The large ribosomal subunit protein bL21 from Chlamydiota poses a mixed chemical problem. The site considered here consists mostly of strands, with hydrophobic side chains near polar ones and backbone groups that need hydrogen-bond partners if buried. Every structure and outcome below was predicted, and none was measured.

Target sequence, possibly a single domain: MYAIFESGSKQYLIKEGDIIEVELLKKSSSEKTDVEFKNVLFINDGKNIEIGTPYLKNYYINGKILKEIKGPKVIAFKYKRRKNYKKTTGHRQKYSKVQILKINKVS

Starting minibinder, 89 residues: GPEAISYAEFREVNRRVQARFAAELKRMGIGLNMYKPAGGNSVRVFLYKASTKNDYDMVTVEYSGEATPDDVEAALTRTVDEILAKIDQ

Folding the sequences together gives this model.
């Protein structure tokens, strides 16, 4: 069984038990590590598929935030039209490391 | 990891491919859904009979890290065209 869900601007293909890195999730409280992903796009249970238009409202995914991580340094290039030169700047994106616990169907 | 196309680029490619096949998909009663999982250079393509959920075809289209949005669009267009041609037979 696998699902595809949307979080932030990206889509994620997951199975129960997977550990994934998603775009930084909004902090609820420092004590709460549970997260729900409700924007489920697609389910394949091994026999049948369910396809959202765009979301399957009868599914949600439970996960656990394990930690916040910094992604690799990204170098941004700027081109100025008149001079045609590069300017390099660096930054690091932040991600939430999440363990997928359960794919839930709501009748 | 560095992905060849962004999600904004993928969304635009998806719209163009959907528009290209819109009349044929409607005529055949076929749904087309495409998804770009994060962390790689691939798109999952699903064609399914709109009236049932059990009649579907799924293909993963992989592309190089140097692919442009136009390269990805061409690969998806070829894939969808080939699947629809097989179904229409």
């Amino acid at each position: 069984m696998y699902a595809i869900f949307e979080s932030g601007s990206k889509q994620y293909l997951i199975k129960e038990g997977d550990i994934i890195e998603v775009e930084l999730l909004k902090k609820s409280s420092s004590e709460k590590t549970d997260v729900e992903f409700k924007n489920v796009l697609f389910i394949n249970d091994g026999k049948n598929i369910e396809i959202g238009t765009p979301y399957l409202k009868n599914y949600y995914i439970n996960g656990k935030i394990l930690k916040e991580i910094k992604g690799p340094k990204v170098i941004a290039f700027k081109y100025k039209r008149r001079k045609n030169y590069k300017k390099t700047t660096g930054h690091r994106q932040k991600y939430s490391k999440v363990q997928i616990l359960k794919i839930n169907k709501v009748s | 990891g560095p992905e060849a196309i962004s999600y904004a680029e993928f969304r635009e490619v998806n719209r163009r491919v959907q528009a290209r096949f819109a009349a044929e998909l409607k005529r055949m009663g076929i749904g087309l859904n495409m998804y770009k999982p994060a962390g790689g250079n691939s798109v999952r393509v699903f064609l399914y009979k709109a009236s049932t959920k059990n009649d579907y075809d799924m293909v993963t289209v992989e592309y190089s890290g140097e692919a442009t949005p136009d390269d990805v669009e061409a690969a998806l267009t070829r894939t969808v065209d080939e699947i629809l041609a097989k179904i229409d037979q």

Each variant was made from, and compared with, the best design at that point, called the parent sequence. Mutations were always in the binder and were carried forward only where stated.

## Variant 1: position 7

Tyr7 to Phe ranked far worse than the starting design. From the binder's first helix, the tyrosine had packed against target Ser9, Lys10 and Gln11 and hydrogen-bonded to the Gln11 backbone. Phenylalanine lacks the hydroxyl for such a bond, but the variant could not be placed reliably, leaving the cause uncertain.

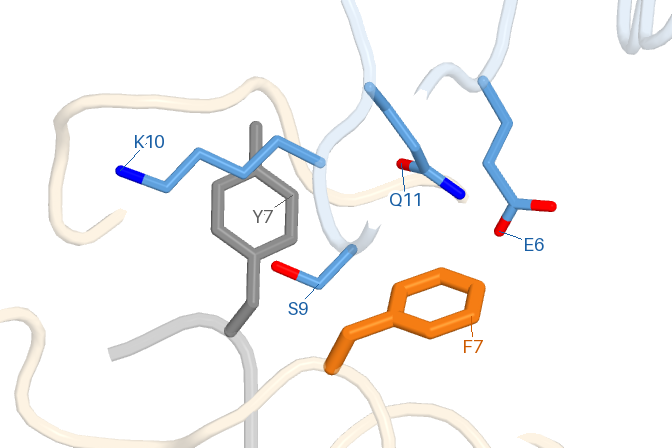
Tyr7 to Phe, with the old side chain in gray, the new one in orange, and target Glu6, Ser9, Lys10 and Gln11 in blue. Only one of the repeated predictions is pictured each time, with dashes for its possible hydrogen bonds; some don't hold up in repeat predictions, and the text doesn't count them.

## Variant 2: position 7

Tyr7 to Arg was computed to be strongly unfavorable. No dependable binding geometry emerged. Replacing a flat ring with a flexible cation beside target Lys10 may have cost packing and added repulsion.

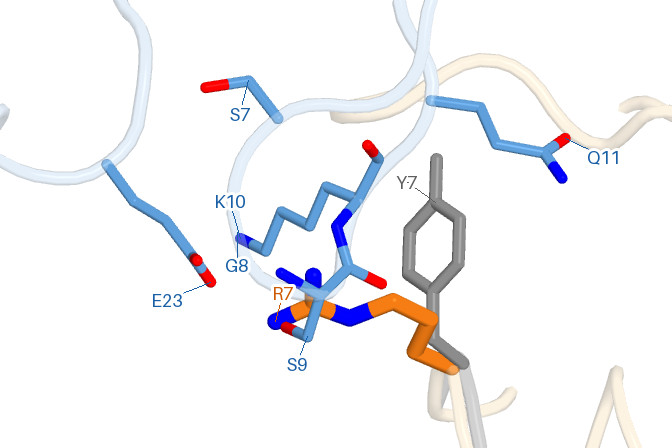
Tyr7 to Arg, overlaid on the parent's pose near target Ser9, Lys10, Gln11 and Glu23.

## Variant 3: position 38

Ala38 to Lys underperformed badly in silico. This loop alanine had rested against target Lys10 and Tyr12 while forming a backbone-to-backbone hydrogen bond with Gln11. Such a close approach probably left little room for lysine, although the variant's own placement was uncertain.

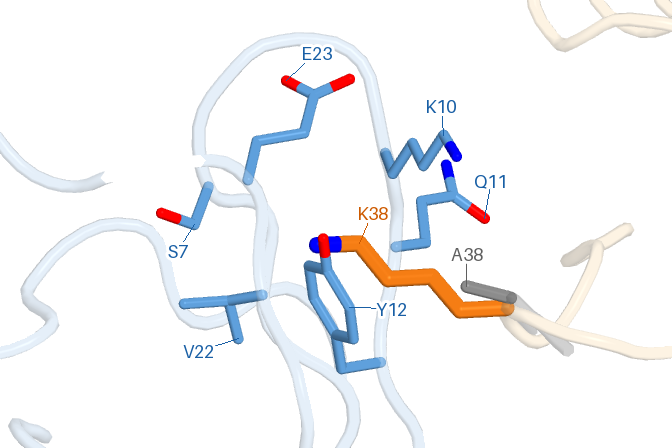
Ala38 to Lys, superimposed on the parent's pose beside target Lys10, Gln11 and Tyr12.

## Variant 4: positions 7 and 44

Tyr7 to Phe together with Arg44 to Ile ranked better, and both mutations entered the parent sequence. Phe7 still lay against target Ser9, Lys10 and Gln11, without the hydrogen bond. On the binder's second strand, Arg44 had leaned on target Leu13, whereas Ile44 only grazed Ile4 and Leu13. Binder Phe46 gained contact with target Ile49 and Ile51, and binder Asn33 lost contact with Ile51.

Since Phe7 alone had fared so poorly, Ile44 made the difference in that background. Its sparse contacts hardly explain this, but removing a charge beside hydrophobic residues might.

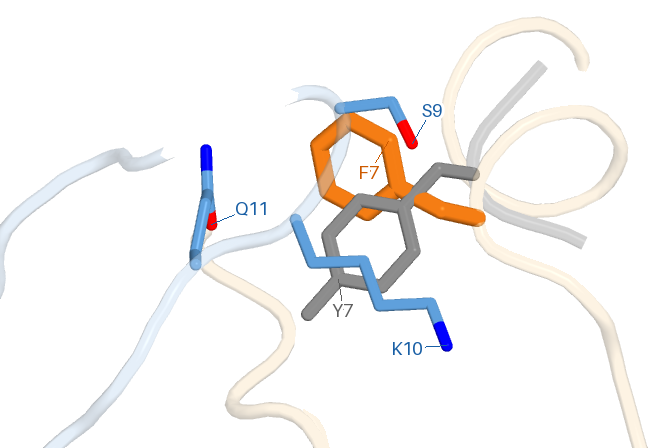
Tyr7 to Phe beside target Ser9, Lys10 and Gln11.

## Variant 5: position 7

Phe7 to Ile was predicted to weaken binding. Isoleucine reached target Ser9 but no longer Lys10 or Gln11. Binder Arg11 gained a hydrogen bond to the target Ser9 backbone, which apparently did not make up for the surface the ring had covered.

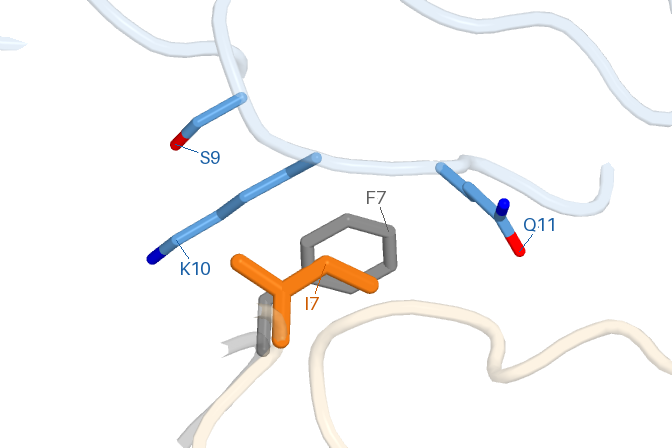
Phe7 to Ile with target Ser9, Lys10 and Gln11.

## Variant 6: position 58

Met58 to Ala made the design much less likely to bind, by the model. The methionine, on the binder's third strand, had only brushed target Tyr2, yet shortening it left no trustworthy complex. So light a contact does not explain so large a loss.

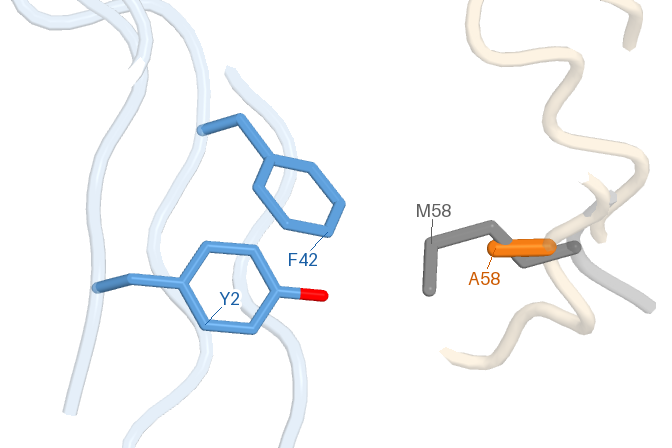
Met58 to Ala, laid onto the parent's pose near target Tyr2 and Phe42.

## Variant 7: position 38

Ala38 to Leu ranked far worse. The binder again lacked a reliable placement. Because leucine is uncharged, this result and the lysine result together suggested that bulk was the difficulty where alanine had fitted against target Lys10 and Tyr12.

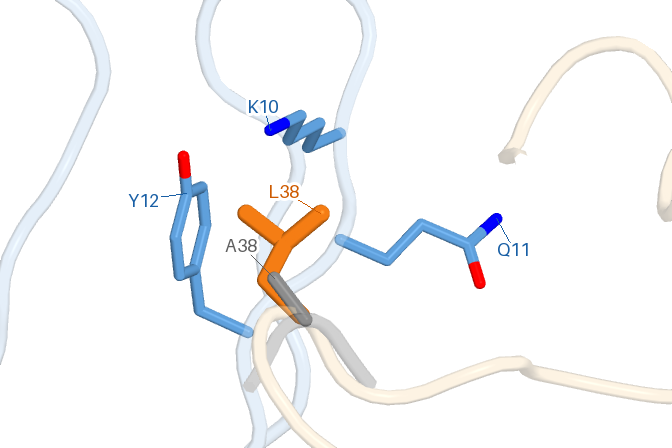
Ala38 to Leu, overlaid on the parent's pose with target Lys10, Gln11 and Tyr12.

## Variant 8: position 58

Met58 to Trp was computed to be unfavorable. A faint contact with target Tyr2 gave way to faint ones with Asn44 and Ile49, and binder Tyr35 lost its packing against target Phe42. The large, rigid indole may have disturbed its neighbors' fit.

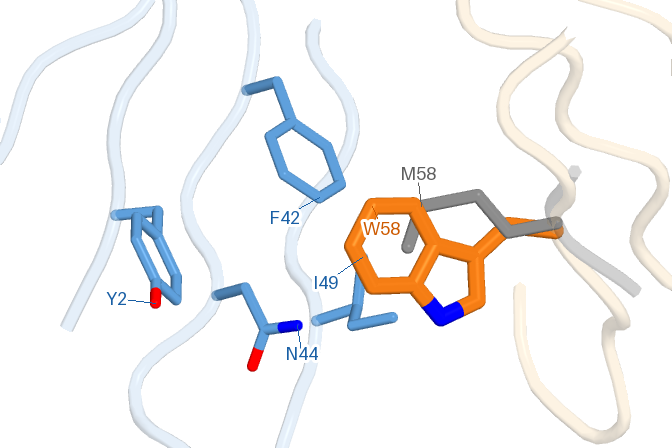
Met58 to Trp among target Tyr2, Phe42, Asn44 and Ile49.

## Variant 9: position 55

Asp55 to Val outperformed the parent sequence in silico and was kept. The loop aspartate had made no lasting target contact, while valine settled against target Ile49 and Ile51. A carboxylate is costly to strip of water, so a small hydrocarbon plausibly suited these isoleucines better.

Binder Asn33 regained target Ile51 and hydrogen-bonded to the Gly52 backbone, and binder Tyr35 bonded to the backbone of target Leu41. Binder Phe46 and Tyr56 both lost contact with target Ile49.

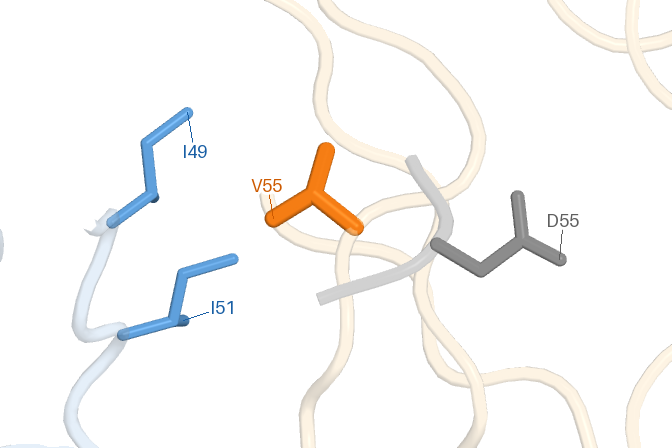
Asp55 to Val beside target Ile49 and Ile51.

## Variant 10: position 46

Phe46 to Val was predicted to strengthen binding greatly and joined the parent sequence. On the second strand, the ring had pressed against target Phe42 and Ile51, which valine scarcely reached. However, binder Met58 now packed against target Phe42 and Ile49, and binder Arg11 bonded to the target Ser9 backbone.

There were losses too: binder Asn33 left target Ile51, and binder Tyr35 gave up packing with target Gln11 and its bond to Leu41. One interpretation is that the bulky ring had kept the surrounding surfaces from seating well.

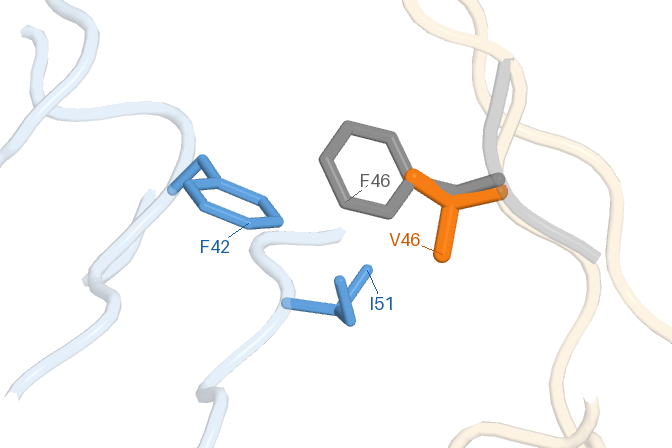
Phe46 to Val next to target Phe42 and Ile51.

## Variant 11: position 11

Arg11 to Val left the ranking about the same. This helix position lost its hydrogen bond to the target Ser9 backbone and made no steady contact in its place, suggesting that the bond contributed little.

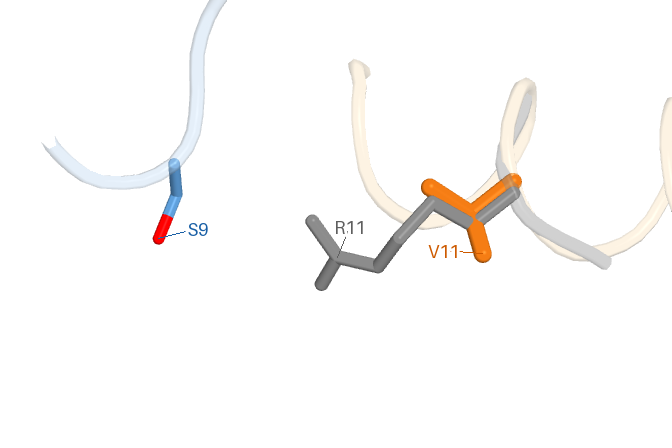
Arg11 to Val near target Ser9.

## Variant 12: position 58

Met58 to Leu was computed to be roughly neutral. Leucine held on to target Phe42 but not Ile49. Taken with alanine and tryptophan in an earlier parent sequence, this pointed to a preference for a medium-sized hydrophobic side chain.

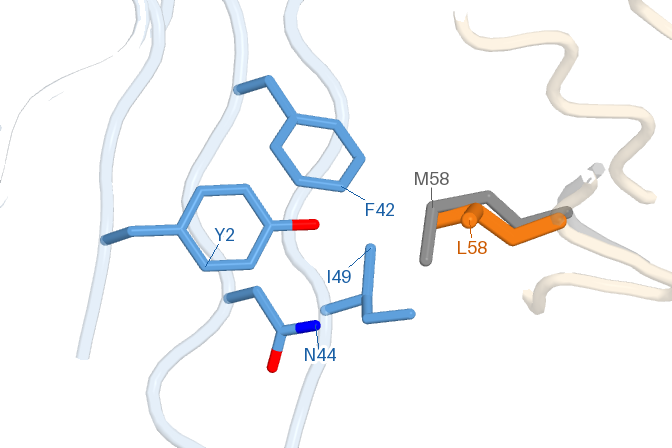
Met58 to Leu with target Tyr2, Phe42, Asn44 and Ile49.

## Variant 13: position 37

With Pro37 to Lys, predicted binding weakened sharply. Proline had sat against target Leu13, whereas lysine merely skimmed Gln11. Proline also restricts backbone rotation, so it may have held binder Lys36 and Ala38 in position for their hydrogen bonds to target Gln11.

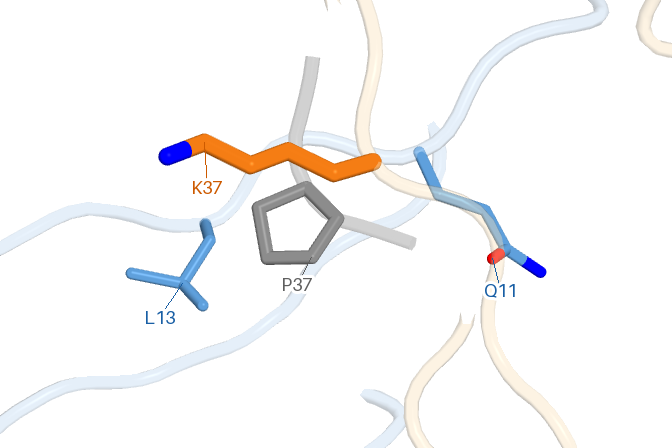
Pro37 to Lys beside target Gln11 and Leu13.

## Variant 14: positions 11 and 37

Arg11 to Asn combined with Pro37 to Ser ranked far worse. Asn11 lacked the bond to target Ser9, and Ser37 made only glancing contact with target Gln11 and Leu13. Losing proline was the likelier cause, since Arg11 had seemed dispensable, but neither mutation was tested alone.

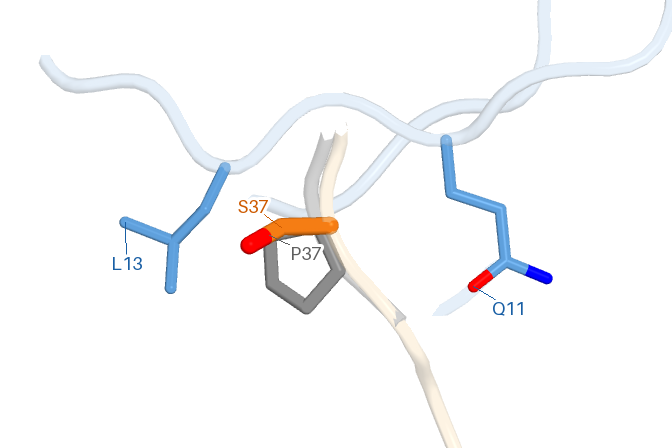
Pro37 to Ser near target Gln11 and Leu13.

## Variant 15: position 26

Lys26 to Glu performed on a par with the parent sequence in silico. Neither side chain at this helix position engaged the target consistently, which probably explains why reversing the charge mattered little.

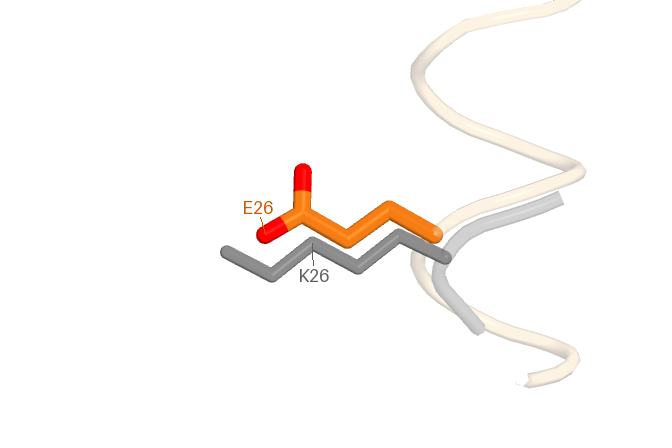
Lys26 to Glu, with no target residue close enough to be drawn.

## Variant 16: positions 36 and 37

The pair Lys36 to Ser and Pro37 to Gln was computed to be highly unfavorable. Ser36 retained the backbone hydrogen bond to target Gln11 and Gln37 still met target Leu13, though binder Asn33 lost its bond to target Gly52. The local contacts explain little. A role for proline's rigidity would fit, but the two mutations were not separated.

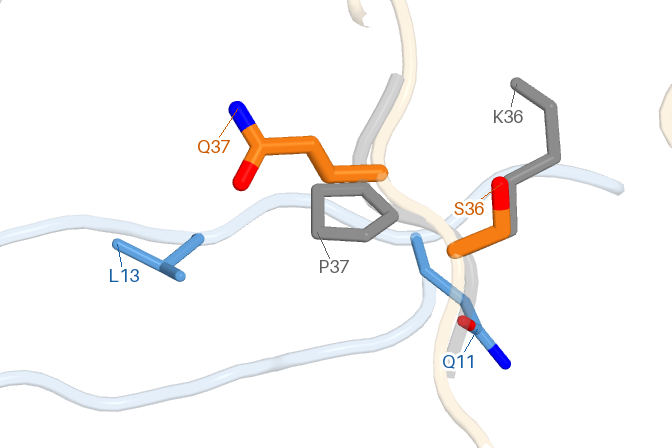
Pro37 to Gln and Lys36 to Ser with target Gln11 and Leu13.

## Variant 17: positions 7 and 58

A variant carrying Phe7 to His and Met58 to Trp was less likely to bind, by the model. Phe7 had covered target Lys10 and Gln11; His7 covered Ser9 and Lys10 and bonded to the Ser9 backbone. Trp58 kept target Ile49 but lost Phe42.

Binder Tyr35 regained its bond to target Leu41, and binder Val46 and Tyr48 picked up target Phe42 and Thr53, respectively. Binder Arg11 lost target Ser9, and binder Val55 lost target Ile51. Tryptophan had been unfavorable before, but histidine's share remained unknown.

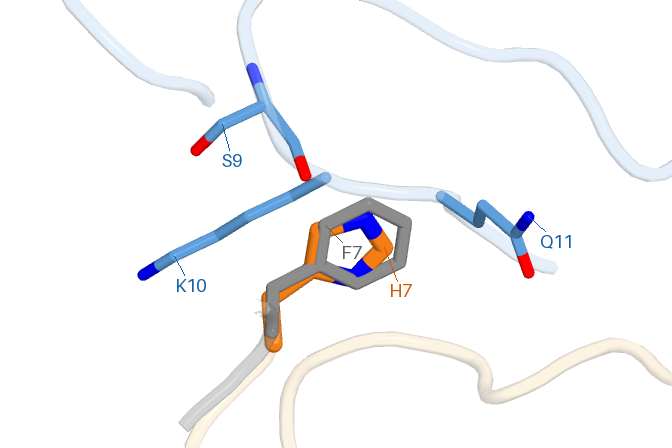
Phe7 to His beside target Ser9, Lys10 and Gln11.

## Variant 18: position 36

Lys36 to Glu ranked about level with the parent sequence. The hydrogen bond to target Gln11 persisted, and because it came from the binder's backbone, side-chain charge presumably mattered little. Binder Tyr35 gained contact with target Gln11, while binder Arg11 lost its bond to target Ser9.

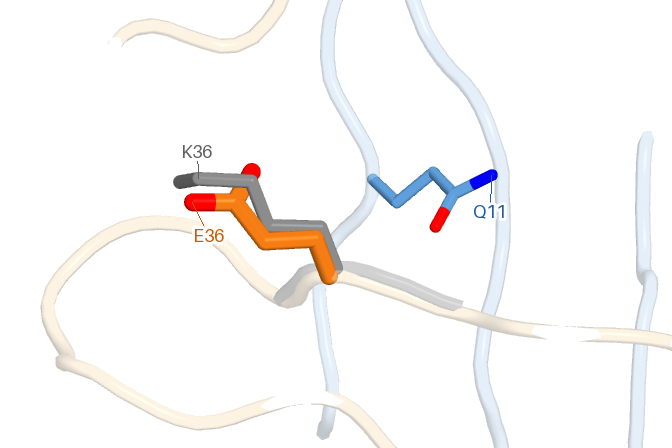
Lys36 to Glu next to target Gln11.

## What the target wants

The best design was variant 10, which carried Tyr7 to Phe, Arg44 to Ile, Phe46 to Val and Asp55 to Val. It ranked far better than the start, and its interface was predicted with confidence.

Final sequence: GPEAISFAEFREVNRRVQARFAAELKRMGIGLNMYKPAGGNSVIVVLYKASTKNVYDMVTVEYSGEATPDDVEAALTRTVDEILAKIDQ

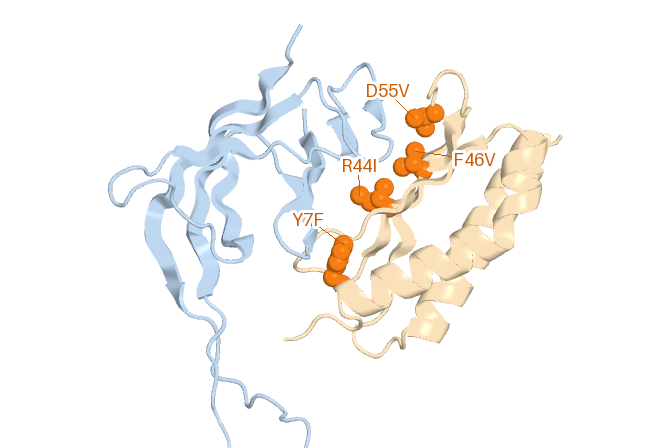
The whole final complex, with the target in pale blue, the binder in pale orange, and side chains that differ from the start as orange spheres.

Along target residues Ser9 to Leu13, the predictions favor a broad aromatic ring at binder position 7 and a closely fitted loop. That loop should keep Pro37 against target Leu13 and the small Ala38 against target Tyr12, with the backbones of binder positions 36 and 38 bonded to target Gln11.

Across the hydrophobic strands, they favor valine at binder position 55 against target Ile49 and Ile51, and methionine or leucine at 58 against target Phe42. Compact valine is preferred at binder position 46, and isoleucine at 44, at least alongside Phe7. Binder Tyr35 covered target Ile4, Leu41 and Phe42, binder Tyr48 met target Ile51, and binder Asn33 bonded to target Gly52, but these positions were never varied.

Binder positions 11, 26 and 36 appear tolerant. The predictions argue against replacing Pro37, enlarging Ala38, putting arginine or isoleucine at 7, or making 58 very small or very large.